Designing a nanobody against an Alicyclobacillaceae patatin

A phenylalanine near the end of the target chain is the landmark of this site on a patatin from Alicyclobacillaceae. All structures and outcomes here come from computer predictions of the interface, not from measurement.

Target: MSDGHRAREKVKVGVALGSGGAKGFAHIGVLLAFAEHGVPVHAIAGSSMGALVAGVYAMGVSPRVMRALAVNLRRRHWLDFTVPKMGFIQGEKVRAVVATMTRQGTFADTAIPLAIVATDLIQRQLVVFRSGLIADAVRASISIPGVFVPVVRDGAVYVDGGVLERVPVQACWDLGVDLVIAVDVGVTPRGTPPTSVMDVIMQSLELMQDEALRARDRGASLTLVPDVSHIGTAQFQRASEAIDLGYQAAVAQLDRIWDAIDRAGAFVS

Starting nanobody: QLQLVESGGGLVQAGGSMRLSCAASRNIEDTIFGWHRQAPGKQRELVAKIREDGTSYADSVKGRFTISRDNTKNTVYLQMNSLKVEDTAVYYCAALDLSNMENYWGQGTQVTVSS

Folding the sequences together gives this model.
Amino acid sequence: MSDGHRAREKVKVGVALGSGGAKGFAHIGVLLAFAEHGVPVHAIAGSSMGALVAGVYAMGVSPRVMRALAVNLRRRHWLDFTVPKMGFIQGEKVRAVVATMTRQGTFADTAIPLAIVATDLIQRQLVVFRSGLIADAVRASISIPGVFVPVVRDGAVYVDGGVLERVPVQACWDLGVDLVIAVDVGVTPRGTPPTSVMDVIMQSLELMQDEALRARDRGASLTLVPDVSHIGTAQFQRASEAIDLGYQAAVAQLDRIWDAIDRAGAFVS
Amino acid sequence: QLQLVESGGGLVQAGGSMRLSCAASRNIEDTIFGWHRQAPGKQRELVAKIREDGTSYADSVKGRFTISRDNTKNTVYLQMNSLKVEDTAVYYCAALDLSNMENYWGQGTQVTVSS
């Protein structure tokens, strides 16, 4: 129906990308599937690894280019150990990589609306970044407790957004969209053993949040769950596999995605 | 699952008023409710919608129609004032559940405006 096609064009689709360390490479696969199958992305929000992907994407870097960068990334490019007081990884190398990939961009420079979330330990609340340098917001968002040195700025101490909100669904809604597609790479099946310190930390955070998420009623319109539970959160060398699994998860749900867009289209003018 | 039951349609003289009601079978938290209409030979169009953050209207009815919601009764209303012959249509109540993107439609009620 011709009116159905016009209604689809008016629907603003938001994508919320969750935390998950190396599992978060799957986000690139989801975005690649959306680009290849014509699913629009009008706004994007991210937490932790999802913030890195969201920030680079929002600056107009194609998912195909992001895939190429991810597959060729090596530990020496982002890992900068420090004397352990508040963390083991300084995080300047990863900030610099993101700054390069985002061309030193700010939130005002993005092609689509962007939100990045982190956790403020002093004010004990989620912080939603909507202004300033994207690389700085990403650096704050990826500061996994016990792994990265927290970001200290203006009286705040920022740690990973996944401490309070694994998938930044509300931040995505607040970007002014008609539906939110969440991508949750942090779902760990019962009985899954952790294989690294990073796994122990991330699984612990996930477990603490599961009960809080059950109690909330403001959810995503649809949640994609890439089958990446077998990929360790520190296994960055498995980027290609994670991306493929993210792609597969998105393709498997394309009919549901288009149905949701069509249903929303009846309520946009 | 969710059922929408419309009432209040019928025949009305131009310049008159009419109120349509839409009773929902259960409470829905994050939901957009709306009224659509389909005039003979025309495509269905959104007339008014209501969500927790506000209302909006088609240009052809602004200032004449008012959508409202009574959450205690799970009922949505469309108050239609200053009716014109061109408002003649089948009016449908609709709901979109934002938590799962399912939409629901009433069976429609005829509104006929005579000159």

Numbering is sequential along each chain, not an antibody scheme. Initially, binder residues I32, H36, L46, A94 and L96 surround that phenylalanine, target F267. All mutations are in the binder, each trial building on the running best.

Trial 1. Problem: What do G34D in CDR1 and E52D in CDR2 do? Solution: They underperform badly in silico. G34 grazed target F267, E52 had no stable partner, and the variant cannot be placed reliably. A charge beside the aromatic ring may be costly.

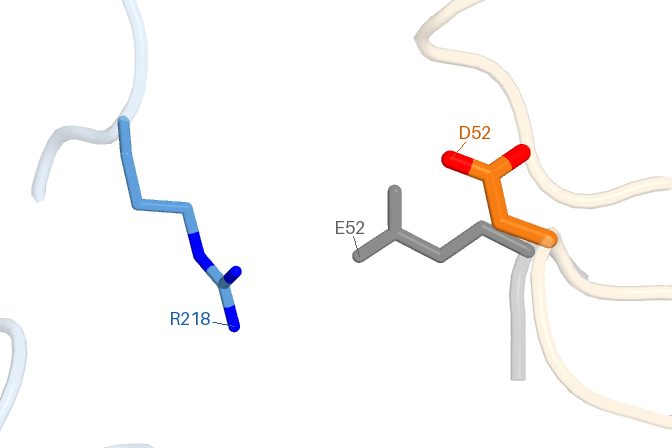
E52D near target R218, overlaid on the earlier pose, with the old side chain gray, the new orange and the target blue. Only one of the repeated predictions is pictured each time, with dashes for its possible hydrogen bonds; the text counts only contacts that most of the models share.

Trial 2. Problem: How do S99T and E102P in CDR3 fare? Solution: The predicted effect is negative, and the pose becomes uncertain. S99 brushed target A220 and S221, while E102 formed a salt bridge with target R263. Proline cannot supply that charge and may distort the loop.

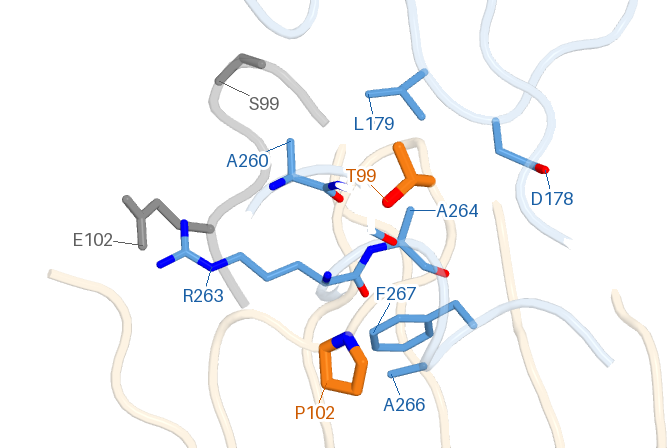
S99T and E102P overlaid on the earlier pose, near target R263, A264 and F267.

Trial 3. Problem: What about D30N in CDR1 with N103L in CDR3? Solution: The pair outperforms the start in silico and becomes the running best. Position 30 gives up its salt bridge to target R218, while position 103 keeps target R263 and adds A266 and F267. The extra nonpolar packing plausibly outweighs the lost bridge.

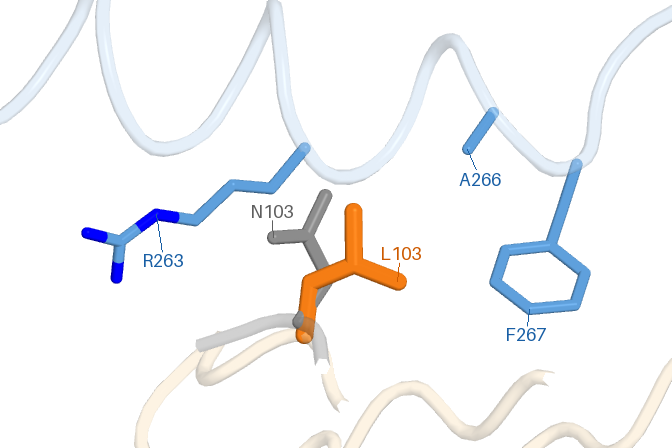
N103L beside target R263, A266 and F267.

Trial 4. Problem: What follows from I32V in CDR1 and S56G in CDR2? Solution: They are expected to enhance affinity greatly, and both are kept. The smaller valine still rests against target F267, position 56 stays unengaged, and binder L103 loses target A266. These contacts do not explain the gain.

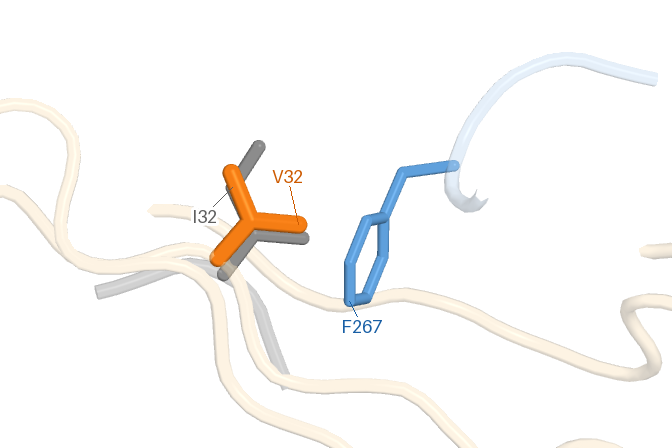
I32V beside target F267.

Trial 5. Problem: How does CDR3 respond to L96M and S99A? Solution: The predicted effect is strongly negative. Methionine meets target R263, A264 and F267 as leucine did, and position 99 remains peripheral. However, binder H36 stops packing against F267 and binder R51 approaches the like-charged target R218, either of which may contribute.

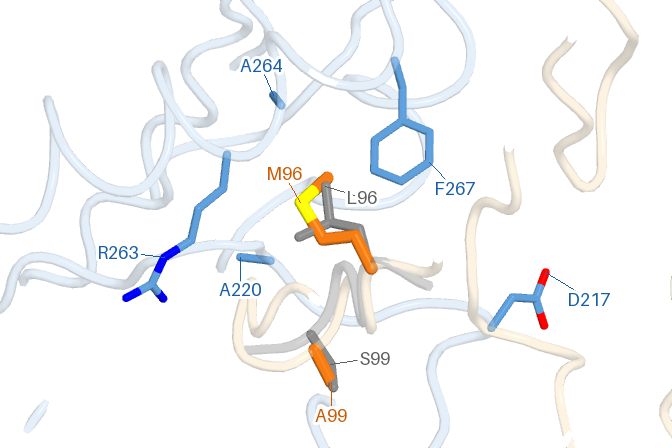
L96M and S99A with target A220, R263, A264 and F267.

Trial 6. Problem: What happens with R51L in CDR2 and L103I in CDR3? Solution: Affinity is expected to fall sharply. R51 lay against target W173 and hydrogen-bonded to the V177 backbone, whereas leucine, with no side-chain donor, only skims target R218. Position 103 retains target F267, so losing the arginine seems the likelier cause.

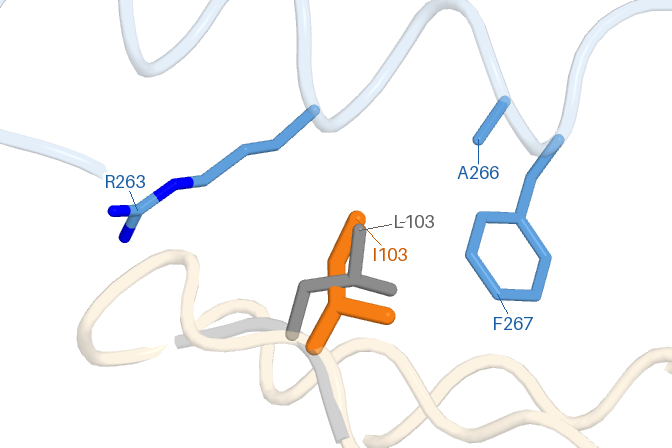
L103I beside target R263, A266 and F267.

Trial 7. Problem: What comes of A95V and L98I in CDR3? Solution: The variant greatly underperforms in silico. Position 95 still just reaches target F267. Position 98 keeps target W173 but loses its backbone hydrogen bond to target S221, perhaps because branching close to the backbone shifts the loop.

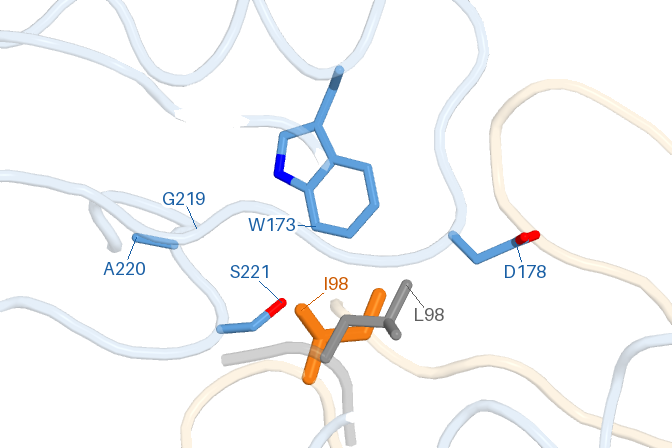
L98I with target W173 and S221.

Trial 8. Problem: How do D97I and S99N in CDR3 compare with the running best? Solution: Their predicted effect is positive, and both carry forward. Position 97 has no lasting target contact before or after. Position 99 goes from brushing target D217, A220 and S221 to settling against G219. That closer fit, or the removed charge, could be responsible.

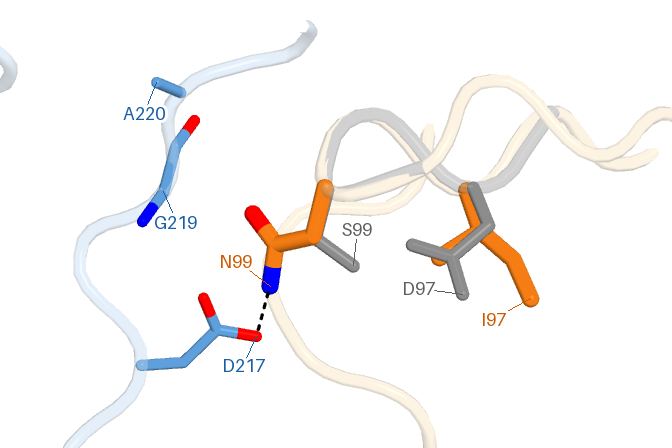
S99N and D97I with target D217, G219 and A220.

Trial 9. Problem: What if V32L in CDR1 accompanies L98W in CDR3? Solution: This is expected to reduce affinity substantially. The larger residues still meet target F267 and W173, respectively, but position 98's backbone bond to target S221 disappears. Binder L96 also loses target A264, and binder M101 loses target L179, suggesting that added bulk displaces CDR3.

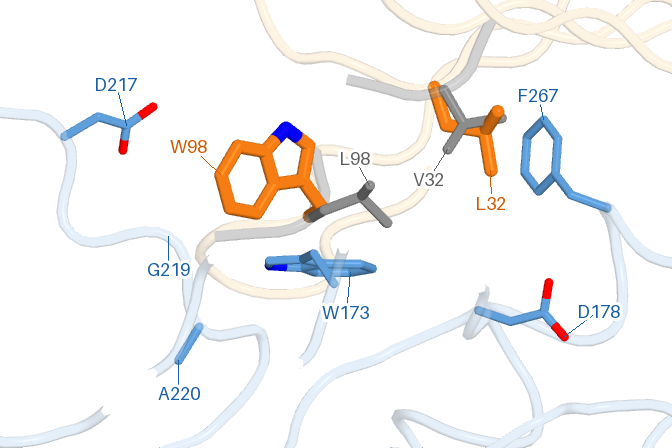
L98W and V32L with target W173 and F267.

Trial 10. Problem: What do I28L and E29D do in CDR1? Solution: The prediction is essentially unchanged, so the running best stays. Both swaps preserve the chemistry, and neither position consistently touches the target in either form.

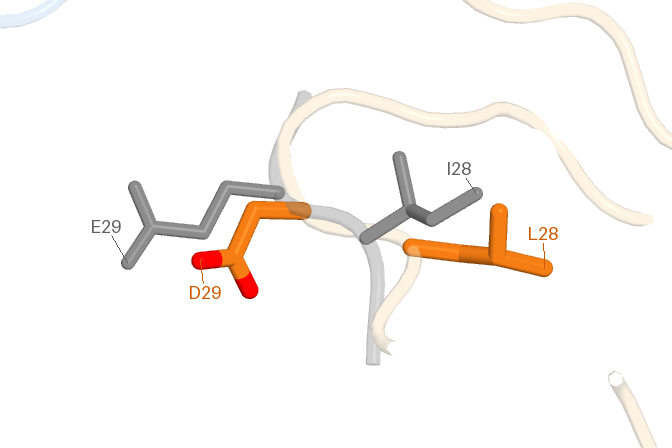
E29D and I28L, with no target residue near enough to draw.

Trial 11. Problem: How do the aromatic mutations L98F and N99Y fare in CDR3? Solution: They underperform by a wide margin in silico. F98 retains target W173 without the backbone bond to S221, Y99 gives up the packing against target G219, and binder M101 loses target L179. The rings may be too bulky for the loop to seat closely.

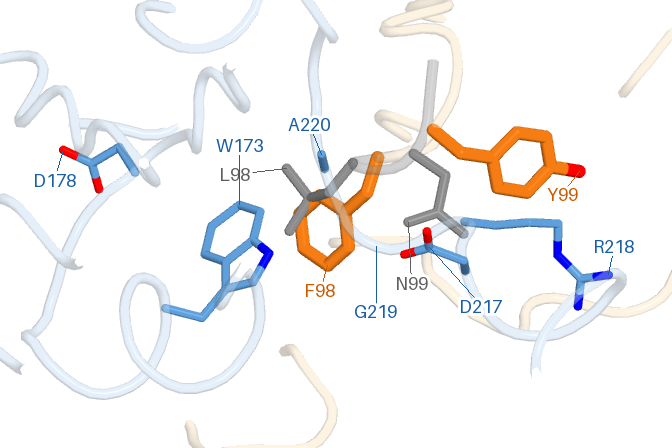
L98F and N99Y with target W173, G219 and A220.

Trial 12. Problem: What results from G34Y in CDR1 and N99K in CDR3? Solution: The predicted effect is severely negative, and no dependable pose emerges. G34 sat at the edge of target F267, and N99 against target G219. Tyrosine might crowd the phenylalanine, although lysine's part cannot be separated.

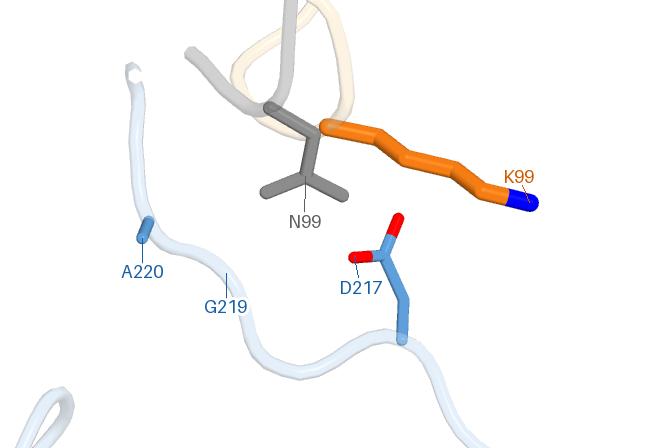
N99K overlaid on the earlier pose, near target D217, G219 and A220.

Trial 13. Problem: What about Y57S in CDR2 with M101W in CDR3? Solution: They are expected to reduce affinity. Position 57 loses a faint contact with target S269. Tryptophan keeps methionine's partners and adds target W173, but packing is lost between binder H36, R51 and L96 and target F267, W173 and A264, respectively. Its gains may come at their expense.

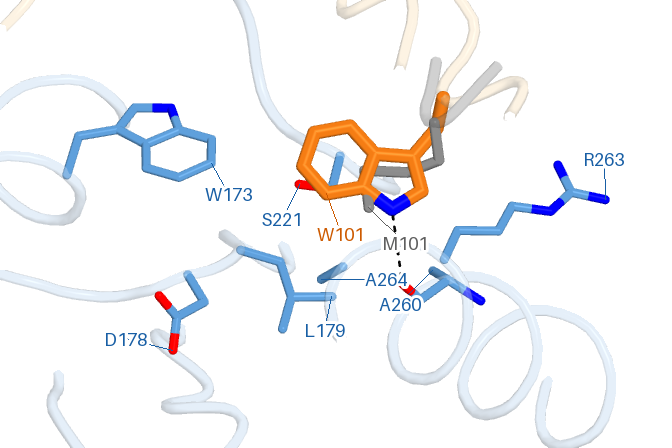
M101W among target W173, L179, S221, A260 and A264.

Trial 14. Problem: How do E52D in CDR2 and N99T in CDR3 perform? Solution: Together they outperform the running best in silico and replace it. Position 52 remains unengaged, threonine lies against target G219 as asparagine did, and binder H36 loses its packing with target F267, leaving the gain unexplained. D52 and T99 appeared in trials 1 and 2, which casts suspicion on their companions there, G34D and E102P.

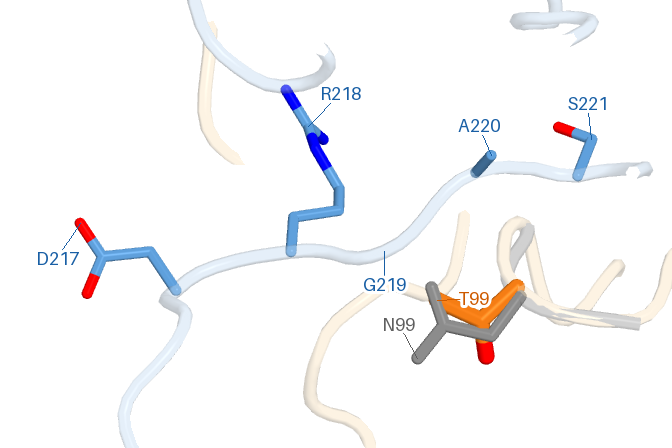
N99T beside target G219, A220 and S221.

Trial 15. Problem: What follows from G34L in CDR1 and N100V in CDR3? Solution: A large drop in affinity is predicted, with a different pose. Position 34 leaves target F267, and position 100 moves from grazing target S221 to grazing target T100 and R103. The original arrangement may lack room for a side chain at binder position 34.

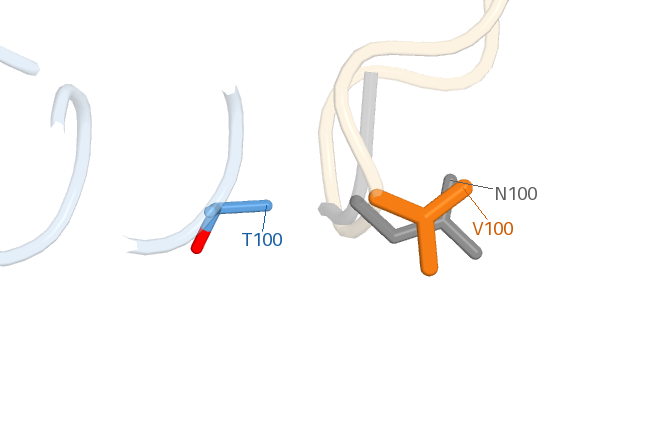
N100V near target T100, with the old binder overlaid on the new pose.

Trial 16. Problem: What do N30I in CDR1 and A94G in CDR3 bring? Solution: The pair underperforms in silico. Position 30 stays out of steady contact, while removing alanine's methyl leaves position 94 scarcely touching target F267. Binder R51 gains a salt bridge to target D178 but loses W173, and binder L98 loses its bond to target S221. Looser packing may explain the decline.

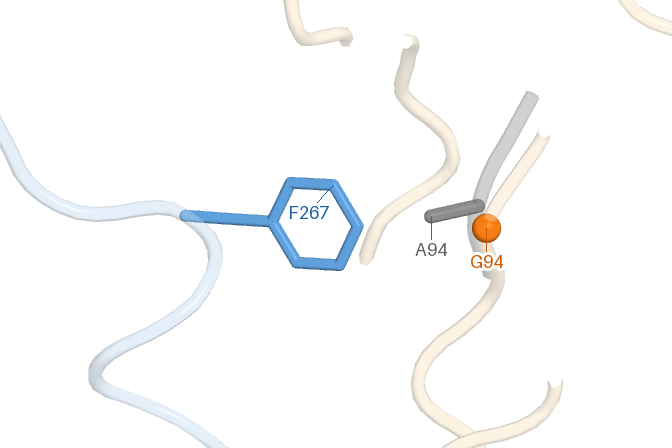
A94G beside target F267.

Trial 17. Problem: How does CDR3 take M101L and L103V? Solution: The predicted effect is markedly negative. Position 101 loses target L179 and A264, and position 103 keeps target F267 but loses R263. The shorter side chains probably cannot span the same surface.

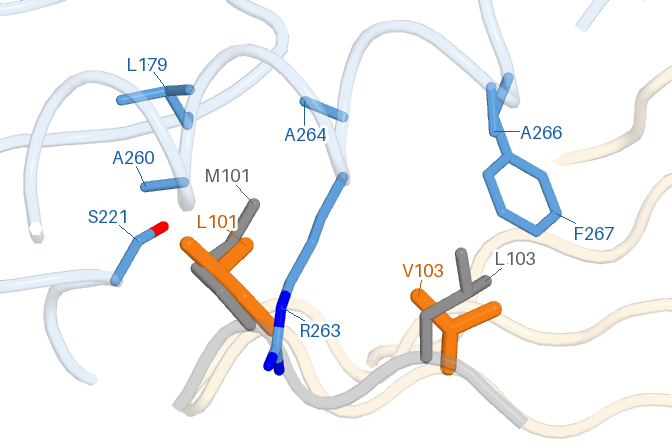
M101L and L103V with target L179, R263, A264 and F267.

The best design overall comes from trial 14. It carries D30N, I32V, E52D, S56G, D97I, S99T and N103L, and far outperforms the start in silico.

Final nanobody: QLQLVESGGGLVQAGGSMRLSCAASRNIENTVFGWHRQAPGKQRELVAKIRDDGTGYADSVKGRFTISRDNTKNTVYLQMNSLKVEDTAVYYCAALILTNMELYWGQGTQVTVSS

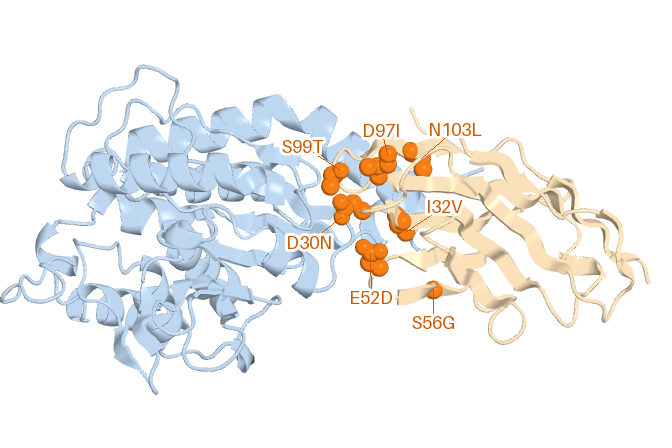
The final complex, with the target pale blue, the binder pale orange and side chains that differ from the start as orange spheres.

The predictions favor a snug, largely nonpolar pocket for target F267, built from binder V32, L46, A94, L96 and L103, with binder H36 and K49 hydrogen-bonding to the nearby target backbone. They also favor binder R51 and L98 against target W173, with hydrogen bonds to target V177 and S221, respectively. A modest polar residue at binder position 99 suits target G219, and a long, flexible methionine at 101 spans target L179, S221, A260 and A264.

Because mutations came in pairs, individual preferences remain inferences. The predictions argue against replacing binder G34 or R51, putting aromatics at 98, 99 or 101, introducing methionine at 96, isoleucine at 98 or proline at 102, and shortening the side chains at 94, 101 or 103.